Minibinder mutations against a globin domain-containing protein

The target is a globin domain-containing protein from Actinomycetes.

Target sequence: MTPEQVTLVEESWTFVAPGLDGVAAGFYRRLFAADPTLVGMFGTDLAAQRARFVTELEQIIFSIRRHDVFLGRARPLGVRHKGYGVRPVHYRIAGTALLGTLAEALGERWNSELEKAWRLAYDVTAEALLMGAADAVRTQ

Starting binder sequence: SIREKFDSFLEAARKLIREAKSLENAEFIAELMKDVFADSLANAIEENKETGEFSEEEFEELKDKKIEEFKEYMEEVAEKLKELE

The predicted pose of the binder on its target:
Amino acid sequence: MTPEQVTLVEESWTFVAPGLDGVAAGFYRRLFAADPTLVGMFGTDLAAQRARFVTELEQIIFSIRRHDVFLGRARPLGVRHKGYGVRPVHYRIAGTALLGTLAEALGERWNSELEKAWRLAYDVTAEALLMGAADAVRTQ
Amino acid sequence: SIREKFDSFLEAARKLIREAKSLENAEFIAELMKDVFADSLANAIEENKETGEFSEEEFEELKDKKIEEFKEYMEEVAEKLKELE
């Protein structure tokens, strides 16, 4: 990612943060509509999952700021996601749901440059998580 | 398949509402699952047009059956909300 793309993502985050409960609901709606079987992969307290959604977004921001350090996190995070039943296809579905949700939340602020920046930020983060989980399996 | 997706969704939705322990969570589940069901119906219409898995008559019957099952779920939701209130 270029420094300009990192800045775009970080600045857009400041506009998303005030409405995070609504953003989280929009994400889960898009995710579950794309694959209804995913509803069962989350704990029974879906309202509490809104805090986890915020934490996951913060991982993306951390990943683009300090990707070298984030790689050290990717193994335990990737393994935890795999333990929930998360597979490569689910990262793709989640990425699409996230971008759709951000587009809705950001409205007129959403444009092709911001979409490209967020897609890249998500893809880099998801790849690190997948590689971390794969590495854990290989070293066992 | 379209049928398996709806069956998995309804099974999970029923489990979530039956196990809900707070009004806040039950209300969130109720609103979210309504939106997901509506979107899933729209997605199923498009999926069936593309795959032809069901004839028009078969798909309408499937749709009506899943709508009835969802209404039964919504009755269960209403009961749970009263319980938690």

All structures and binding outcomes described here come from computation, and none has been measured.

The first mutant changes binder asparagine 25 to histidine and is predicted to impair binding severely relative to the template, meaning the best design so far. Asn25, in the binder's second helix, hydrogen bonds to the backbone of target Thr44, Leu46 and Ala47, where a loop runs into a helix. The mutant cannot be placed reliably on the target, perhaps because a ring cannot reproduce the amide's geometry.

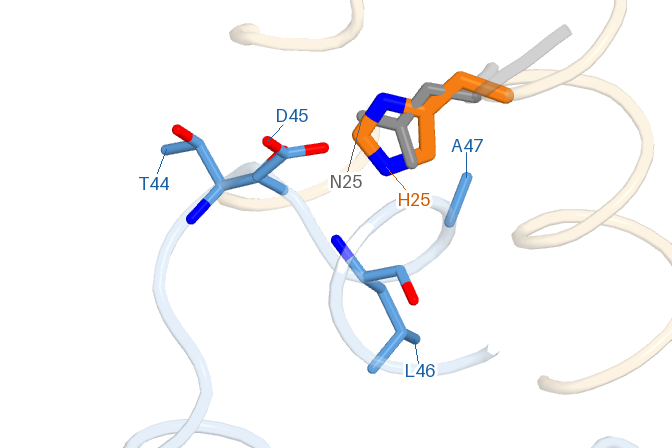
Asparagine 25 to histidine near target Thr44, Asp45, Leu46 and Ala47, with the old side chain gray, the new one orange and target residues blue. The close-ups each come from a single predicted structure, whose polar contacts are dashed; the text counts only contacts that most of the models share.

Mutating phenylalanine 28 to tryptophan is computed to be unfavorable. Phe28, also in the second helix, rests against target Ala25, Leu46, Ala47 and Arg50. No dependable complex emerges with tryptophan, whose larger ring system may fit this site poorly.

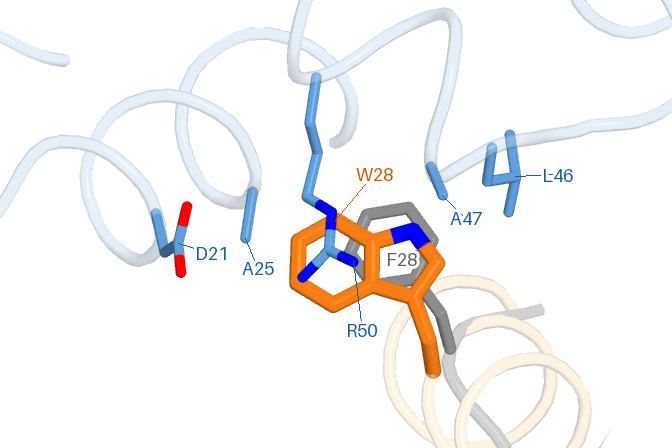
Phenylalanine 28 to tryptophan, with target Asp21, Ala25, Leu46, Ala47 and Arg50.

With asparagine 25 to threonine, binding is predicted to be greatly impaired. The mutant's position on the target is uncertain. Threonine is polar, but its short, branched side chain probably cannot reach the target backbone as the amide does.

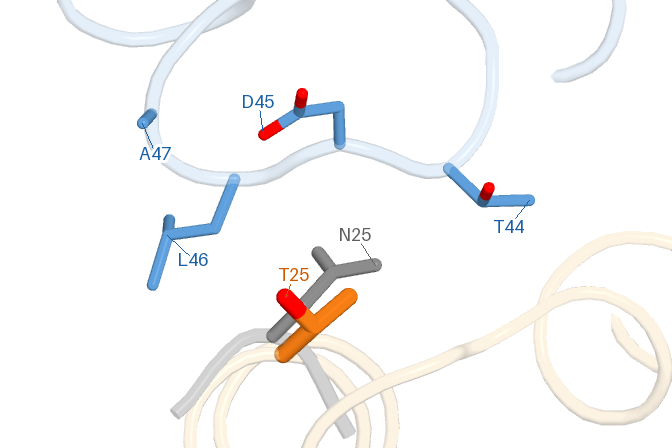
Asparagine 25 to threonine, with target Thr44, Asp45, Leu46 and Ala47.

In the binder's first helix, alanine 12 to methionine is computed to be unfavorable. The methyl group of Ala12 lies against target Val39. Methionine yields no trustworthy binding mode, which suggests there is little room for a longer side chain.

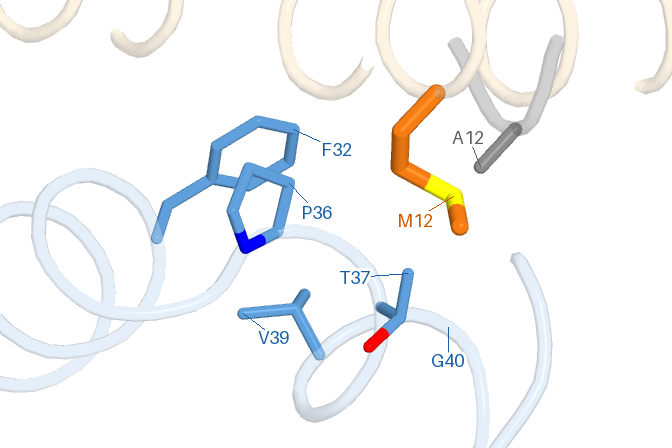
Alanine 12 to methionine, with target Phe32, Pro36, Thr37, Val39 and Gly40.

One turn along that helix, leucine 16 to glutamine is predicted to improve binding. Leu16 contacts target Thr44 and Leu46. Glutamine keeps these contacts and adds hydrogen bonds to the backbone of target Phe42 and Gly43. Elsewhere, binder Asn25 gains contact with target Ala47, while binder Met33 loses target Phe32. The benefit probably comes from pairing with the loop's polar backbone, which leucine's side chain cannot do. This mutant becomes the template.

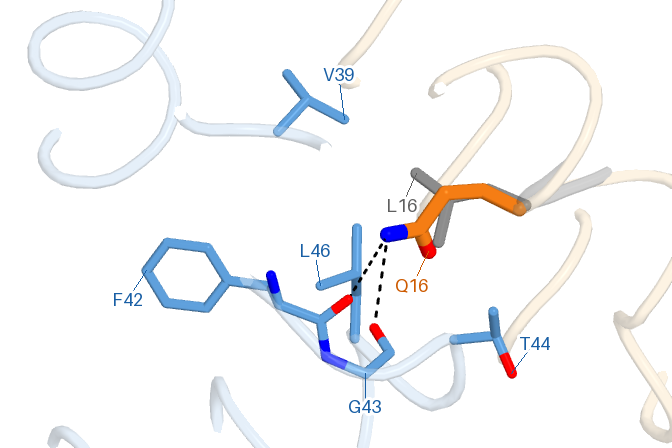
Leucine 16 to glutamine, with target Val39, Phe42, Gly43, Thr44 and Leu46.

Changing glutamate 24 to proline is computed to be unfavorable. Near the start of the binder's second helix, Glu24 touches target Ala47 and forms a salt bridge with target Arg50. Proline makes no lasting contact with the target, and the lost charge pair is a likely part of the cost.

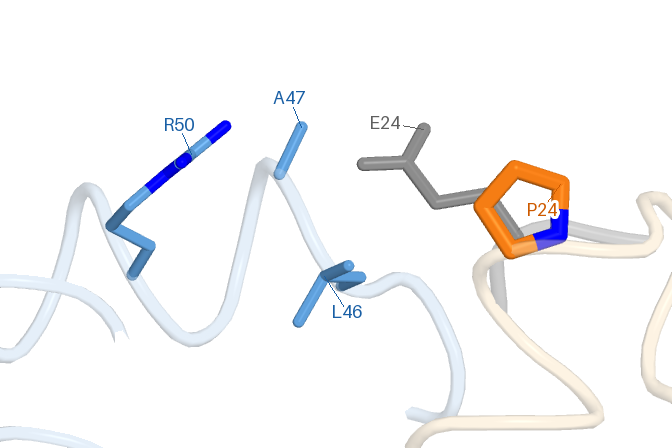
Glutamate 24 to proline, with target Leu46, Ala47 and Arg50.

Alanine 12 to phenylalanine is predicted to impair binding heavily. Where alanine sits against target Val39, the aromatic replacement leaves the complex without a well-defined arrangement. Taken with the methionine result, this points to a tight space that tolerates a rigid ring even less than a flexible chain.

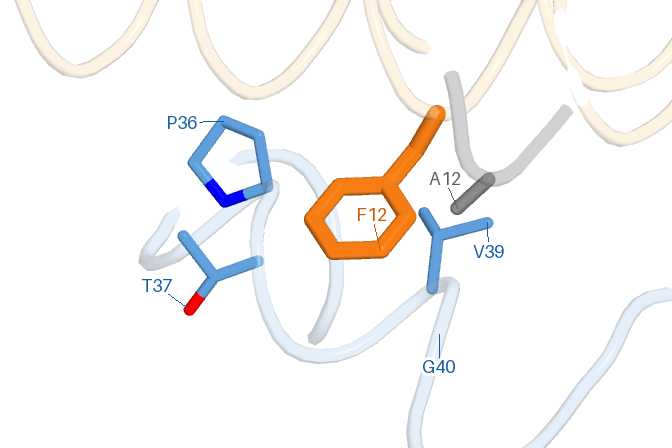
Alanine 12 to phenylalanine, with target Pro36, Thr37, Val39 and Gly40.

The mutation of serine 8 to glutamine is computed to be about neutral. Both side chains touch target Thr37 from the binder's first helix, and the longer one finds no new partner. The template keeps its serine.

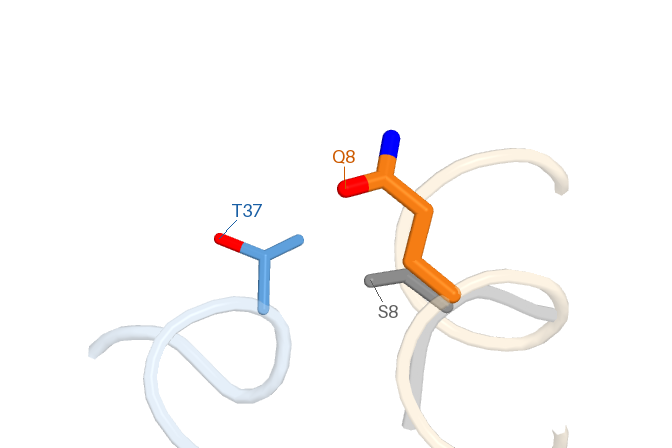
Serine 8 to glutamine, with target Thr37.

Shortening valine 36 to alanine is computed to be highly unfavorable. In the template, Val36 on the second helix lies against target Phe32, whereas alanine contacts target Arg29 instead. Binder Met33 regains Phe32 and binder Gln16 picks up target Val39, but binder Ser8, Phe9 and Gln16 lose target Thr37, Val39 and Thr44, respectively. Removing hydrophobic bulk here appears to unsettle the first helix as well.

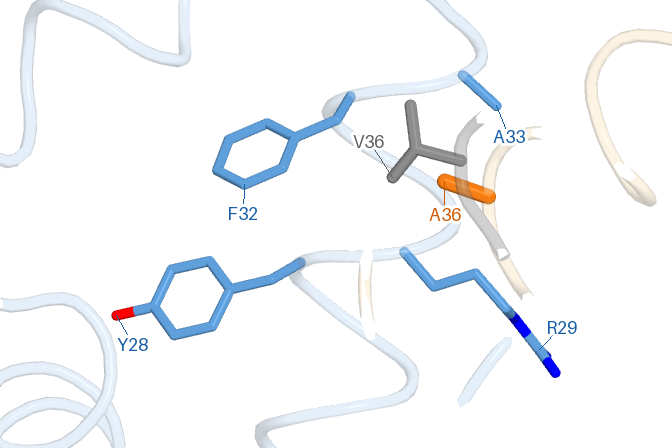
Valine 36 to alanine, with target Tyr28, Arg29, Phe32 and Ala33.

For lysine 15 to arginine, the computed effect is favorable. Lys15, in the first helix, only grazes target Thr44, while arginine makes fuller contact with it. The charge is unchanged, so the longer reach and broad guanidinium group may be what helps against this loop. Arg15 joins Gln16 in the template.

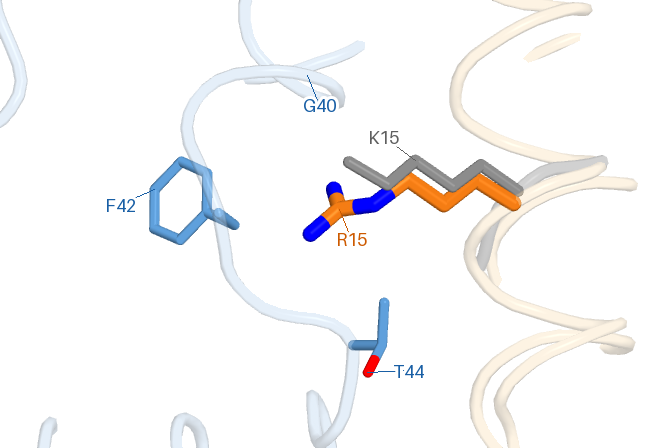
Lysine 15 to arginine, with target Gly40, Phe42 and Thr44.

Replacing asparagine 25 with aspartate is predicted to impair binding. Aspartate still touches target Ala47 and forms a salt bridge with target Arg50, but the backbone hydrogen bonds and the contact with target Asp45 disappear. Binder Glu24 loses both Ala47 and Arg50, so the salt bridge merely changes hands. Binder Gln16 trades its backbone bond to target Phe42 for one to Leu46, and binder Ile29 gains Ala47. Matching asparagine's shape seems insufficient without its neutral amide, which can both donate and accept hydrogen bonds.

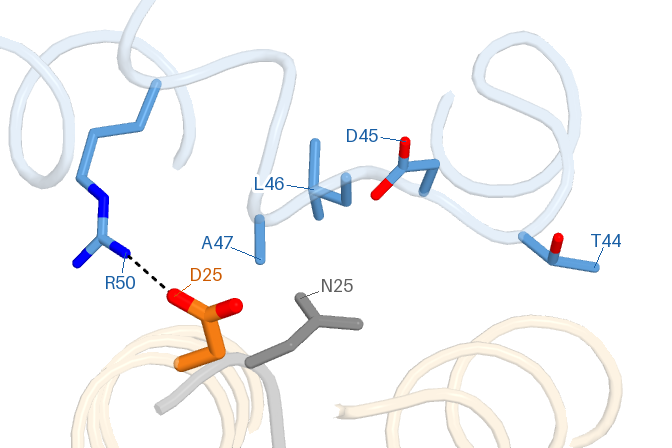
Asparagine 25 to aspartate, with target Thr44, Asp45, Leu46, Ala47 and Arg50.

Asparagine 25 to threonine, now made on the template carrying Gln16 and Arg15, is again computed to be very unfavorable. Once more there is no reliable placement. The changes in the first helix apparently cannot make up for Asn25's bonds to the target backbone.

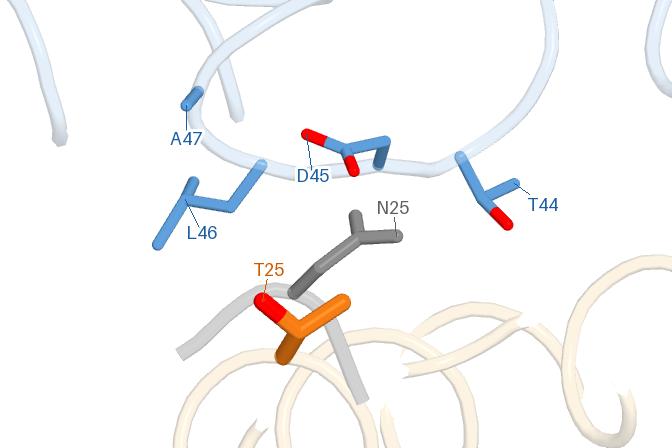
Asparagine 25 to threonine in the updated template, with target Thr44, Asp45, Leu46 and Ala47.

The mutation of aspartate 39 to glycine is predicted to impair binding sharply. Asp39, farther along the second helix, forms a salt bridge with target Arg29 and touches target Ala33. With glycine, the binding mode is unresolved. Glycine removes the side chain and also tends to destabilize helices, and this mutant cannot separate the two effects.

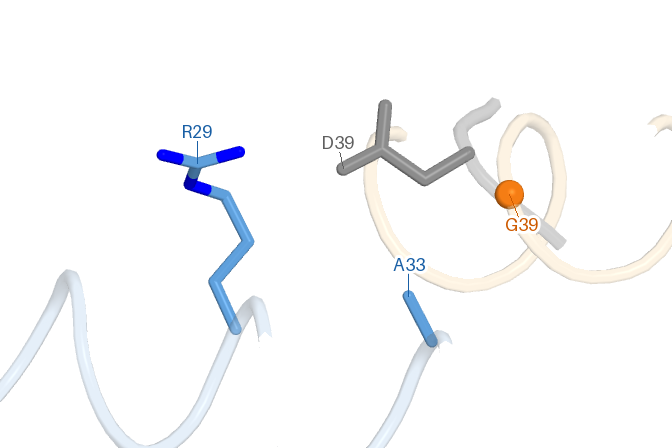
Aspartate 39 to glycine, with target Arg29 and Ala33.

Phenylalanine 28 to aspartate is computed to be strongly unfavorable. Aspartate forms a salt bridge with target Arg50 but gives up the ring's contacts with target Ala25, Leu46 and Ala47. Binder Leu32 gains Leu46, while binder Arg15, Gln16 and Glu24 lose target Thr44, Leu46 and Ala47, respectively. A charge pair seems a poor exchange for covering this largely nonpolar patch, and the tryptophan result suggests that the size of the ring matters too.

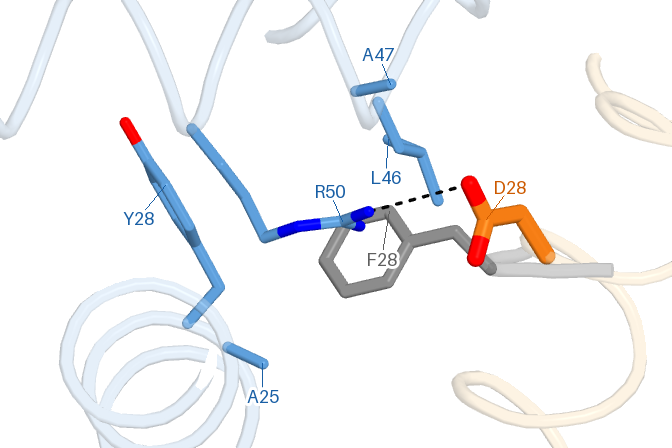
Phenylalanine 28 to aspartate, with target Ala25, Tyr28, Leu46, Ala47 and Arg50.

A large predicted impairment of binding follows from valine 36 to glutamine. Valine's contact with target Phe32 gives way to a complex too uncertain to interpret. Since both a smaller residue and a longer polar one fare badly, the position probably needs a hydrophobic side chain of about valine's size.

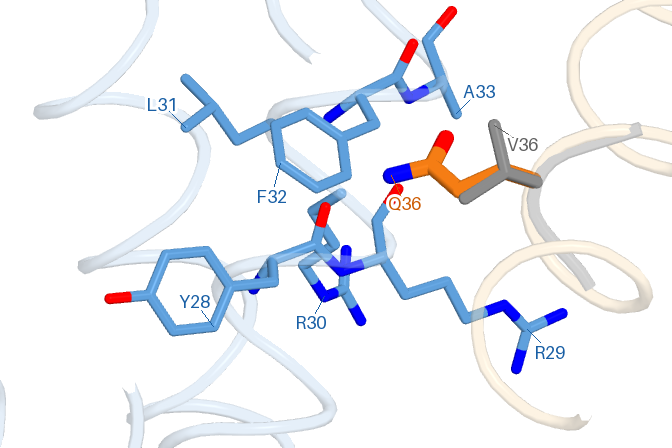
Valine 36 to glutamine, laid onto the template's pose, with target Tyr28, Arg29, Arg30, Leu31, Phe32 and Ala33.

Mutating asparagine 25 to serine is predicted to impair binding. Serine only brushes target Asp45 and Ala47 and makes none of the backbone hydrogen bonds. Binder Gln16 gains a bond to the backbone of target Leu46, but binder Arg15 loses target Thr44 and binder Glu24 loses Ala47. Serine and aspartate cost less than threonine or histidine, possibly because they fit the space more easily, yet neither does the amide's job.

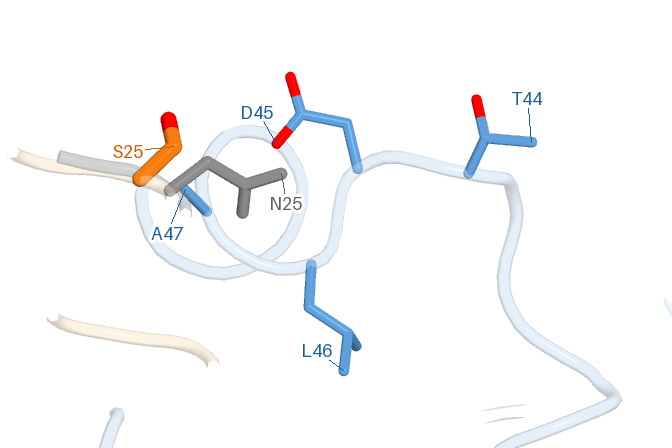
Asparagine 25 to serine, with target Thr44, Asp45, Leu46 and Ala47.

In the second helix, serine 40 to alanine is computed to be favorable. Serine is in marginal contact with target Phe32, Ala33 and Pro36, and alanine just reaches the latter two. Binder Gln16 shifts a backbone hydrogen bond from target Phe42 to Val39, and binder Asp39 loses target Ala33. These contacts do not clearly explain the gain, although alanine's greater helix propensity and the nonpolar surroundings may contribute. Ala40 is carried into the template.

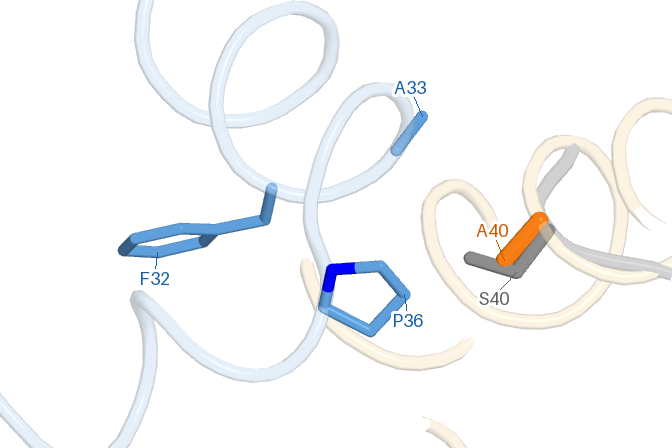
Serine 40 to alanine, with target Phe32, Ala33 and Pro36.

Phenylalanine 9 to valine is predicted to impair binding by a wide margin. From the first helix, Phe9 covers target Pro36 and Val39. The mutant has no convincing docked arrangement. Valine is also hydrophobic, but is presumably too short to span these residues.

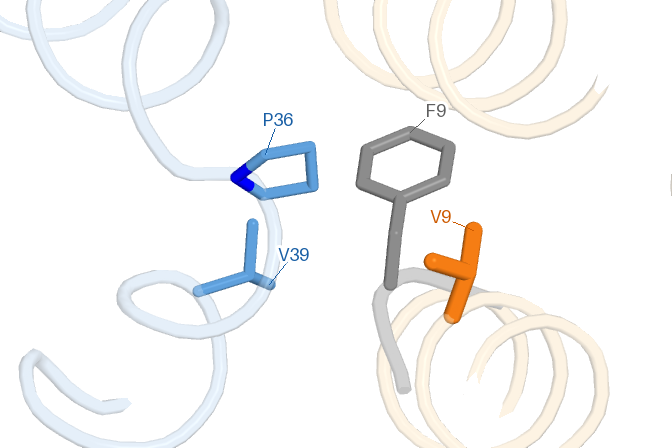
Phenylalanine 9 to valine, with target Pro36 and Val39.

Changing glutamate 24 to histidine is computed to be severely unfavorable. Glutamate's contact with target Ala47 and its salt bridge with target Arg50 are reduced to a faint touch on Arg50. Neighboring binder Asn25 also loses its bonds to the backbone of target Thr44 and Leu46 and its contact with target Asp45. This further disruption may be why histidine costs more than proline, which likewise removes the negative charge.

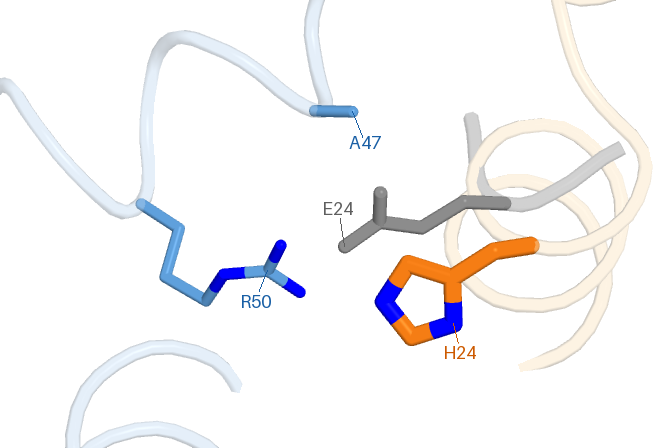
Glutamate 24 to histidine, with target Ala47 and Arg50.

The best design combines leucine 16 to glutamine, lysine 15 to arginine and serine 40 to alanine. It is predicted to bind far better than the starting binder, and its interface is modelled with confidence.

Final binder sequence: SIREKFDSFLEAARRQIREAKSLENAEFIAELMKDVFADALANAIEENKETGEFSEEEFEELKDKKIEEFKEYMEEVAEKLKELE

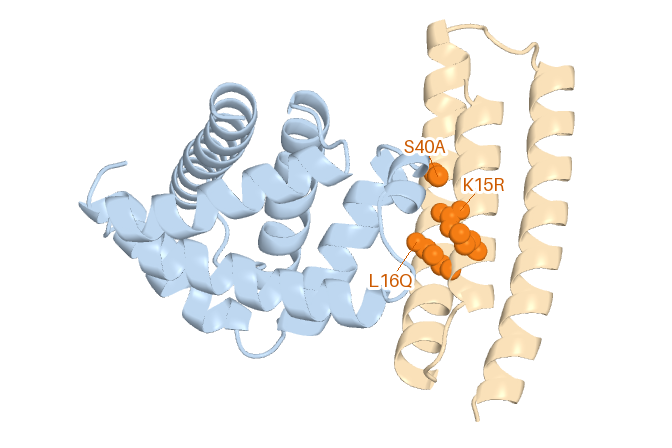
The whole final complex, with the target pale blue, the binder pale orange and the side chains that differ from the start as orange spheres.

For this target, the predictions favor a binder that pairs amide side chains with the backbone in and around the target loop from Phe42 to Asp45. Binder Asn25, which bonds to target Thr44, Leu46 and Ala47, outperforms every replacement tried. Binder Gln16 adds bonds to target Val39 and Gly43 in the final model.

They also favor closely sized hydrophobic residues on the binder: Phe28 against target Ala25, Leu46 and Ala47, Val36 against target Phe32, Phe9 over target Pro36 and Val39, and a small Ala12 beside target Val39. Binder Leu32, Ile29 and Met33 add nonpolar contacts but are untested. Glutamate is preferred at binder position 24, opposite target Arg50, and alanine at position 40, while position 8 accepts serine or glutamine. Binder Arg15 and Asp39 are favored over the alternatives tried, although neither is among the final model's firm contacts.

The changes the predictions disfavor in the binder are added bulk at positions 12 and 28, smaller side chains at 9 and 36, a polar one at 36, glycine at 39, removal of the charge at 24, and trading Asn25's hydrogen bonds or Phe28's ring for a salt bridge with target Arg50.